Side-chain choices in a nanobody against a SnoaL-like protein

A tryptophan on a strand of the target, a SnoaL-like domain-containing protein from Pseudomonadota, lies in a hydrophobic patch flanked by proline-bearing loops. The trials below vary a nanobody modelled against this surface. All structures and changes in binding are computed predictions, with nothing measured at the bench.

Target sequence: MSDAVTDYDHLLRSNLNRVFNERDPAKREAAIAELFVETPVMFEPTDIVQGRDAISQVAGQLLQKFGADFAFVPIATAVGHHGLARLAWQAGPRGGPVAVTGADVAEIVDGRIARLWVLLDPPT

Starting nanobody: EVQLVESGGGLVQPGRSLTLSCAASGFTHSPPFMGWYRQAPGKQRELVAAINGGDTKYADSVKGRFTISRDNAKNSIYLQMNSLRPEDTALYYCAAVSQSLMSLYWGQGTQVTVSS

In silico complex, binder last:
Amino acid sequence: MSDAVTDYDHLLRSNLNRVFNERDPAKREAAIAELFVETPVMFEPTDIVQGRDAISQVAGQLLQKFGADFAFVPIATAVGHHGLARLAWQAGPRGGPVAVTGADVAEIVDGRIARLWVLLDPPT
Amino acid sequence: EVQLVESGGGLVQPGRSLTLSCAASGFTHSPPFMGWYRQAPGKQRELVAAINGGDTKYADSVKGRFTISRDNAKNSIYLQMNSLRPEDTALYYCAAVSQSLMSLYWGQGTQVTVSS
Repeated sequence: MSDAVTDYDHLLRSNLNRVFNERDPAKREAAIAELFVETPVMFEPTDIVQGRDAISQVAGQLLQKFGADFAFVPIATAVGHHGLARLAWQAGPRGGPVAVTGADVAEIVDGRIARLWVLLDPPT
Repeated sequence: EVQLVESGGGLVQPGRSLTLSCAASGFTHSPPFMGWYRQAPGKQRELVAAINGGDTKYADSVKGRFTISRDNAKNSIYLQMNSLRPEDTALYYCAAVSQSLMSLYWGQGTQVTVSS
């Protein structure tokens, strides 16, 4: 049940921490069911990921590609209004050099993520 | 076409030193993040040292003994390993991140064996 006022920062940070940093598939899938609508869509730079199960699988594959020490870390408070929110993040070994930076942009419906754009900063 | 080639491994006695080298090629642009990982038999692969510009990180077990460095002109990183211990025995991998692919790339590894 969604509240009358959506806490965009809490929602997007929860997605980052409980889905994209969660290596246990059962915990990740439970978080997805709490945080995402029934038929979500995630847009990655080269791929469109449809459905809760597919999002879980992509998150797990991504964590495996980066290795056990990598984590996604928010670098600012999320900003949002009228069902659209953005959270900037960085990824790399915990406490170490940054390897990747980007942002999540989410469309939120009734307090849950309906569409999620994963935006990578361009290489420099 | 992306290649990471490690060298410098070998068999050494405890307390001695080795220097590992890794040359990167085939990247569209020089990867900013590079690092050294290791995997001992029966264990998970672990980060040993990482570098991006002036920022470095070391595993707690190697701090003060190992030093990562980078030669941007040669697109290479190095791991100076001092005061080697039997626990450092592992296959050492060079790694680099492709930001555009959100992926960590690996070399084939170079074996370091520390035995008396």

Numbering runs sequentially along each chain and follows no antibody scheme. At the start, the binder's M102 rests against that tryptophan, target W89, while CDR1 and CDR2 meet the target loop spanning P93 to V98. Each trial edits the running best, initially this starting design, and is compared with it.

Trial 1 makes D55S/K57Y in CDR2. Binder D55 lies against target P97, while K57 touches target G96 and hydrogen bonds to the backbone of R94. The pair is predicted to be beneficial and is carried forward. S55 keeps the P97 contact, and Y57 hydrogen bonds to target D69 while packing against it, P93 and P97. Framework Y37 gains a hydrogen bond to the backbone of target F66, although binder F33 and V97 lose touch with target F70. Aromatic rings sit well on prolines, which may explain the gain, but neither edit is tested alone.

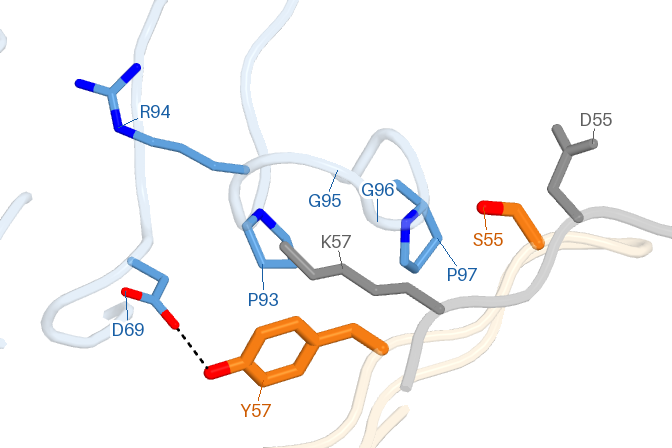
D55S/K57Y beside target D69, P93 and P97, with old side chains gray, new ones orange and target residues blue. In every panel, a dashed line is a polar contact in that particular model; only those that persist from model to model count as bonds in the text.

Trial 2 moves to CDR3 with S100L/L101Y. Binder S100 only grazes target P45 and L120, as L101 does target T46 and L120. The change is predicted to be neutral, so the running best stands. The new leucine reaches target P123 and the tyrosine settles on T46, but such peripheral contacts seem to add little.

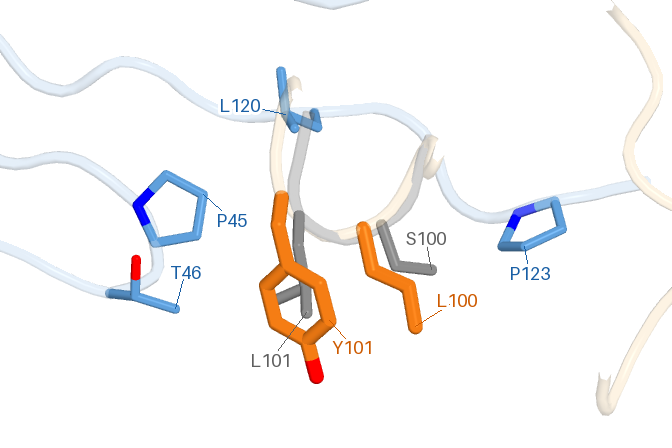
S100L/L101Y with target P45, T46, L120 and P123.

Trial 3 tests M102R/L104F. Binder M102 sits among target L62, F72, W89, V100 and L120, and L104 leans on the target's helical K65 and F66. Predicted affinity is lower. F104 keeps the same partners, but R102 leaves the hydrophobic patch to form salt bridges with target E44 and D47. These probably fail to repay the lost nonpolar burial, though F104 may share the blame.

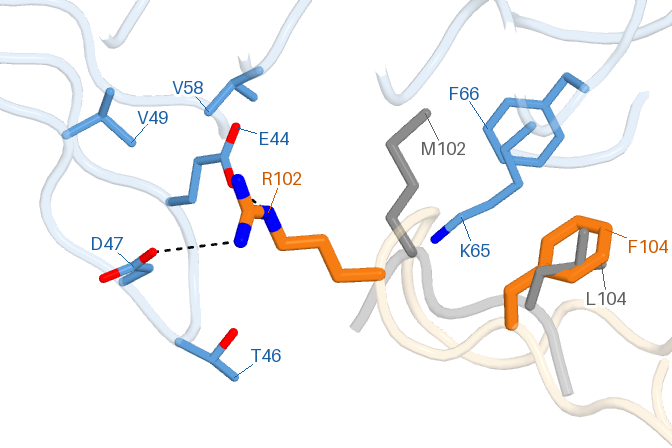
M102R/L104F with target E44, D47, K65 and F66.

In trial 4, S55L/V97W replaces a serine touching target P97 and a CDR3 valine touching target F66. This is predicted to be strongly deleterious. Both contacts persist, and W97 adds target V100, but binder M102 loses target F72 and V100. The bulky indole may be crowding the methionine out of place.

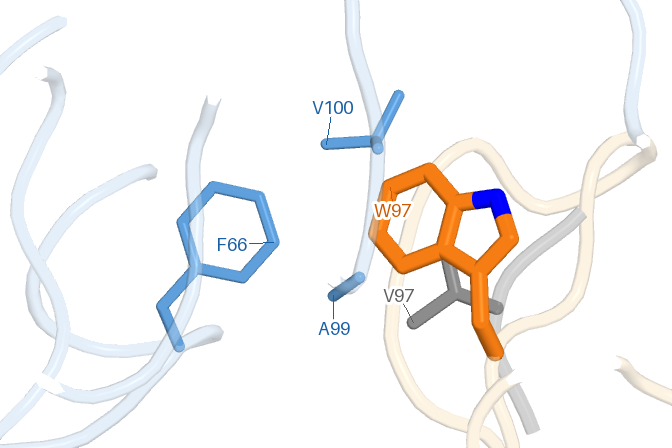
V97W with target F66, A99 and V100.

Trial 5 puts S55E/V97F at the same positions, facing target P97 and F66. The variant has lower predicted affinity. F97 spreads over target F66, F70, A99 and V100, while E55 holds no lasting contact. The nanobody shifts, and its Y37 and Y57 lose their hydrogen bonds to the target. The extra local packing appears to come at the expense of the wider fit.

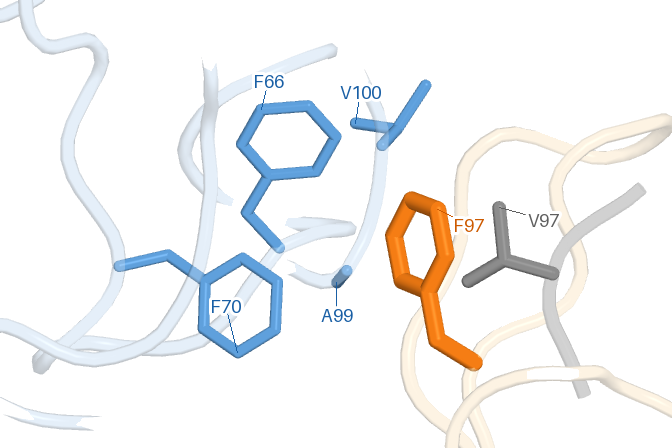
V97F with target F66, F70, A99 and V100.

Trial 6 is Y57L/L104N. Binder Y57 engages target D69, P93 and P97, and L104 covers target K65 and F66. Predicted affinity is far lower. The nanobody can no longer be placed reliably, so its new contacts are unknown. Removing a hydrogen-bonding ring while making a nonpolar contact polar plausibly weakens two anchors at once.

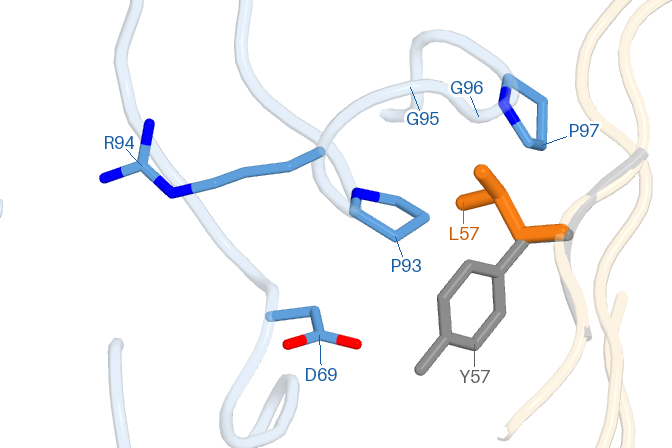
Y57L laid onto the earlier design's pose, near target D69, P93 and P97.

Trial 7 combines V97W/S100W, where the valine meets target F66 and the serine is only marginally involved. The combination is predicted to be deleterious. W100 reaches target P123, W97 contacts target F66 and V100, and binder M102 again loses target F72 and V100. Seeing the same loss with a different partner edit strengthens the suspicion that W97 is too large.

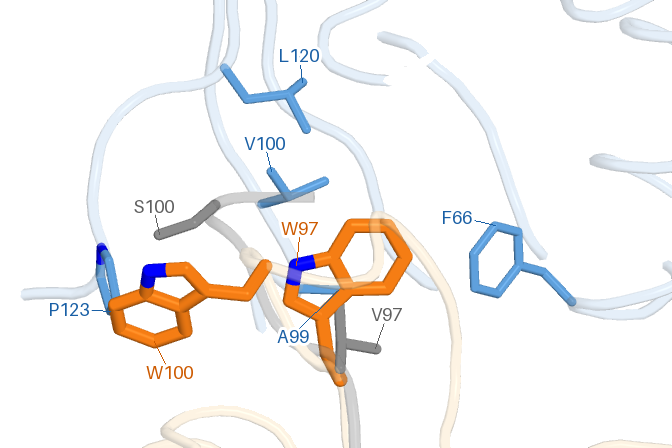
V97W/S100W with target F66, V100, L120 and P123.

Trial 8 introduces S55I/S103K. Binder S55 rests on target P97, whereas S103 in CDR3 has no persistent partner. Predicted affinity is higher, and both edits join the running best. I55 stays on P97, and K103 makes no stable contact. Elsewhere, binder Q99 gains a hydrogen bond to the backbone of target T101 and packs against D121, while binder S100 meets target P123. Isoleucine may suit the nonpolar proline ring, but an indirect effect of lysine on CDR3 is also possible.

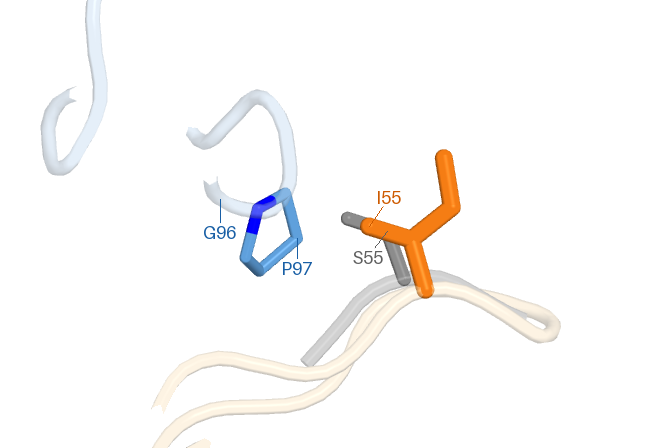
S55I with target G96 and P97.

Trial 9 makes T56E/M102Y. Binder T56 skims target G96 and P97, and M102 occupies the patch around target W89. The edits are predicted to be deleterious. E56 remains marginal, while Y102 keeps only target L62, and binder V97 and Q99 also lose contacts. A rigid ring with a polar tip probably cannot follow the patch as flexible methionine does.

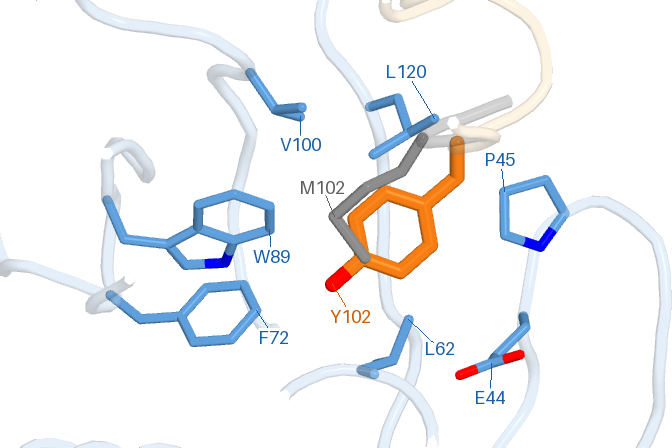
M102Y with target L62, F72, W89, V100 and L120.

Trial 10, I55N/L101E, replaces the isoleucine on target P97 and the leucine brushing target T46 and L120. Predicted affinity comes out lower. N55 still meets P97, E101 just reaches L120, and binder V97 loses target F66. The cost may lie in drawing polar groups out of water next to nonpolar surfaces.

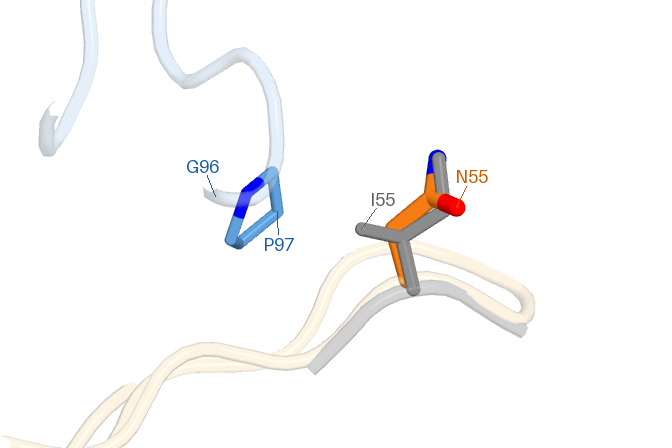
I55N with target G96 and P97.

Trial 11 tries I55F/T56I, at the same isoleucine and the threonine lightly touching target G96 and P97. The result is predicted to be deleterious. Both positions keep their contacts, and binder Q99 even gains a hydrogen bond to target T101. The contacts do not explain this outcome.

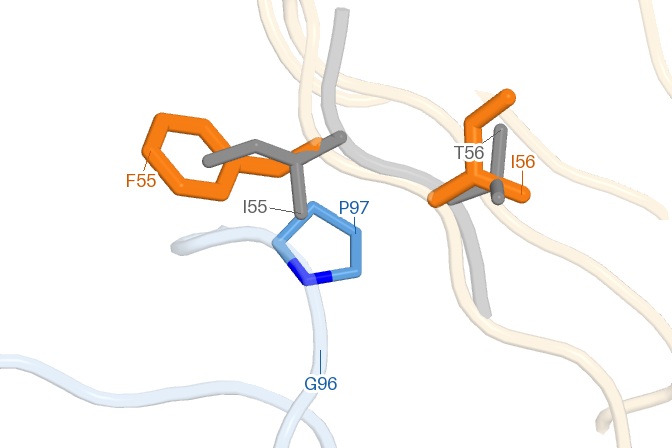
I55F/T56I with target G96 and P97.

Trial 12 places charges in CDR1 and CDR3 with P32K/S98D. Neither original residue contacts the target consistently. The pair is predicted to be beneficial and enters the running best. K32 hydrogen bonds to target T124, including its backbone, while D98 finds no steady partner. Binder F33 adds target V98 and M102 regains target F66, though the contacts gained in trial 8 disappear. T124 ends the modelled chain, where a terminal carboxylate could attract lysine, but D98 may also help by shaping CDR3.

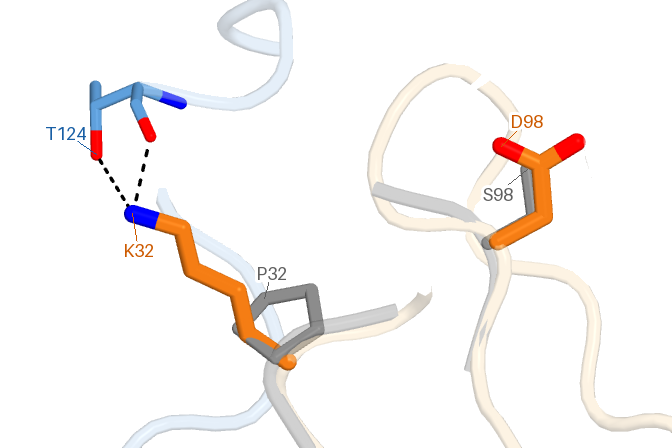
P32K/S98D with target T124.

Trial 13 exchanges aromatics through F33Y/Y57W. Binder F33 covers target P93, P97, V98 and A99, and Y57 bridges target D69 and the two prolines. Predicted affinity is essentially unchanged, and the edits are not kept. Y33 retains every partner. W57 still packs against target D69 and P93, trades P97 for G96, and hydrogen bonds to the R94 backbone instead of D69. This surface seems to accept different rings.

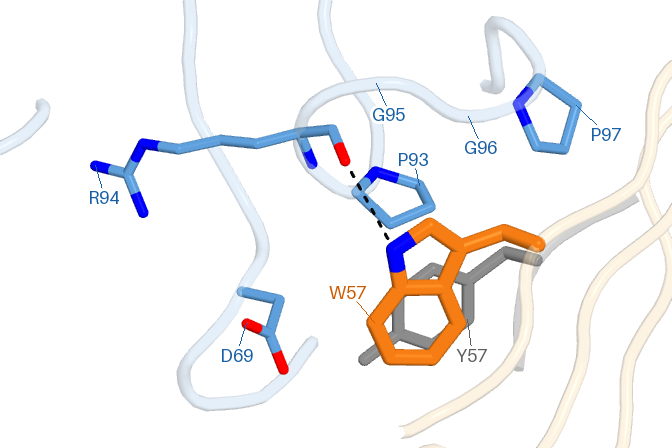
Y57W with target D69, P93, R94 and G96.

Trial 14 applies I51Y/Y57T to the same tyrosine and to a CDR2 isoleucine that scarcely reaches target P97. It is predicted to be severely deleterious, and no dependable binding pose emerges. As in trial 6, losing the ring at binder position 57 is a likely cause, though the larger Y51 could also distort CDR2.

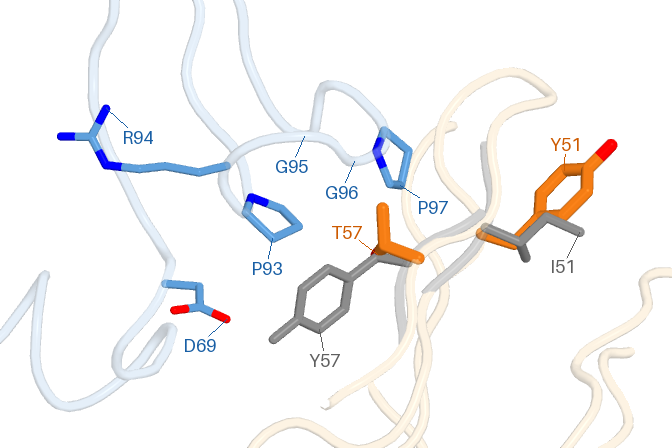
I51Y/Y57T laid onto the earlier design's pose, near target D69, P93 and P97.

Trial 15 is A50T/L104F. Binder A50 grazes target P97, and L104 lies against target K65 and F66. Predicted affinity is much lower, with the pose too uncertain to read. Either larger side chain might crowd the interface. Since F104 keeps its contacts in trial 3, the branched threonine, or the combination, may be responsible.

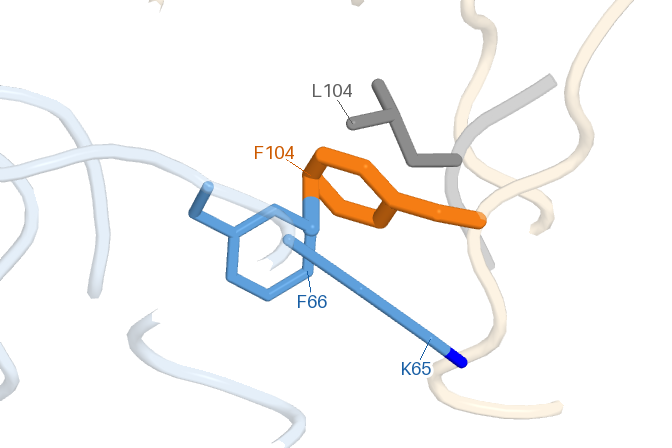
L104F with target K65 and F66.

Trial 16 makes F33Y/N52L. Binder F33 sits on the target's P93 loop, while N52 touches target P97 and hydrogen bonds to the backbone of V98. The change is predicted to be strongly deleterious and leaves no trustworthy pose. Because Y33 is tolerated in trial 13, suspicion falls on L52, whose side chain cannot make that hydrogen bond.

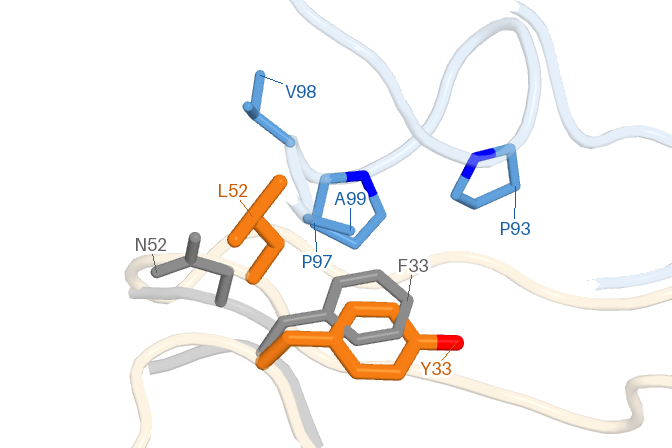
F33Y/N52L laid onto the earlier design's pose, near target P93, P97, V98 and A99.

The overall best is the design from trial 12, which carries P32K/D55I/K57Y/S98D/S103K relative to the start and has far higher predicted affinity.

Final nanobody: EVQLVESGGGLVQPGRSLTLSCAASGFTHSPKFMGWYRQAPGKQRELVAAINGGITYYADSVKGRFTISRDNAKNSIYLQMNSLRPEDTALYYCAAVDQSLMKLYWGQGTQVTVSS

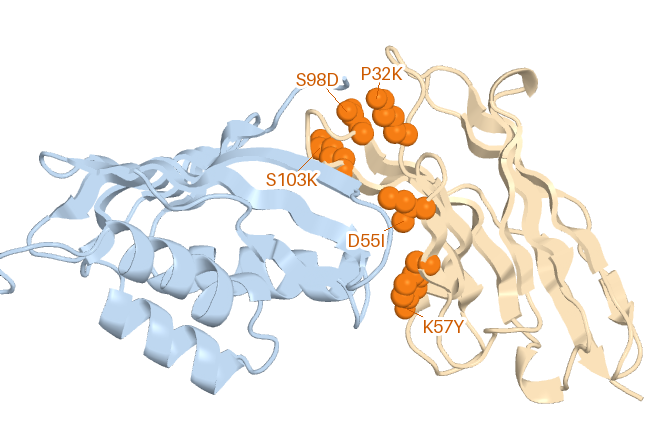
The whole final complex, with the target pale blue, the binder pale orange and side chains that differ from the start as orange spheres.

Against this target, the predictions favor a flexible, nonpolar methionine at binder position 102 for the patch around target W89, supported by compact V97 and L104 on target F66. Along the target's P93 to V98 loop, they favor aromatic rings at binder positions 33 and 57, a hydrogen-bonding asparagine at 52 and isoleucine at 55. Binder Y37 and K32 add hydrogen bonds to target F66 and T124, respectively.

The predictions disfavor arginine or tyrosine at binder position 102, large aromatics at 97, loss of the ring at 57 or the polar group at 52, and probably extra bulk at 50 and 51. Because the edits come in pairs, these single-position preferences remain inferences. Across the series, extra contacts tend not to raise predicted affinity when they unseat the methionine or the tyrosine hydrogen bonds.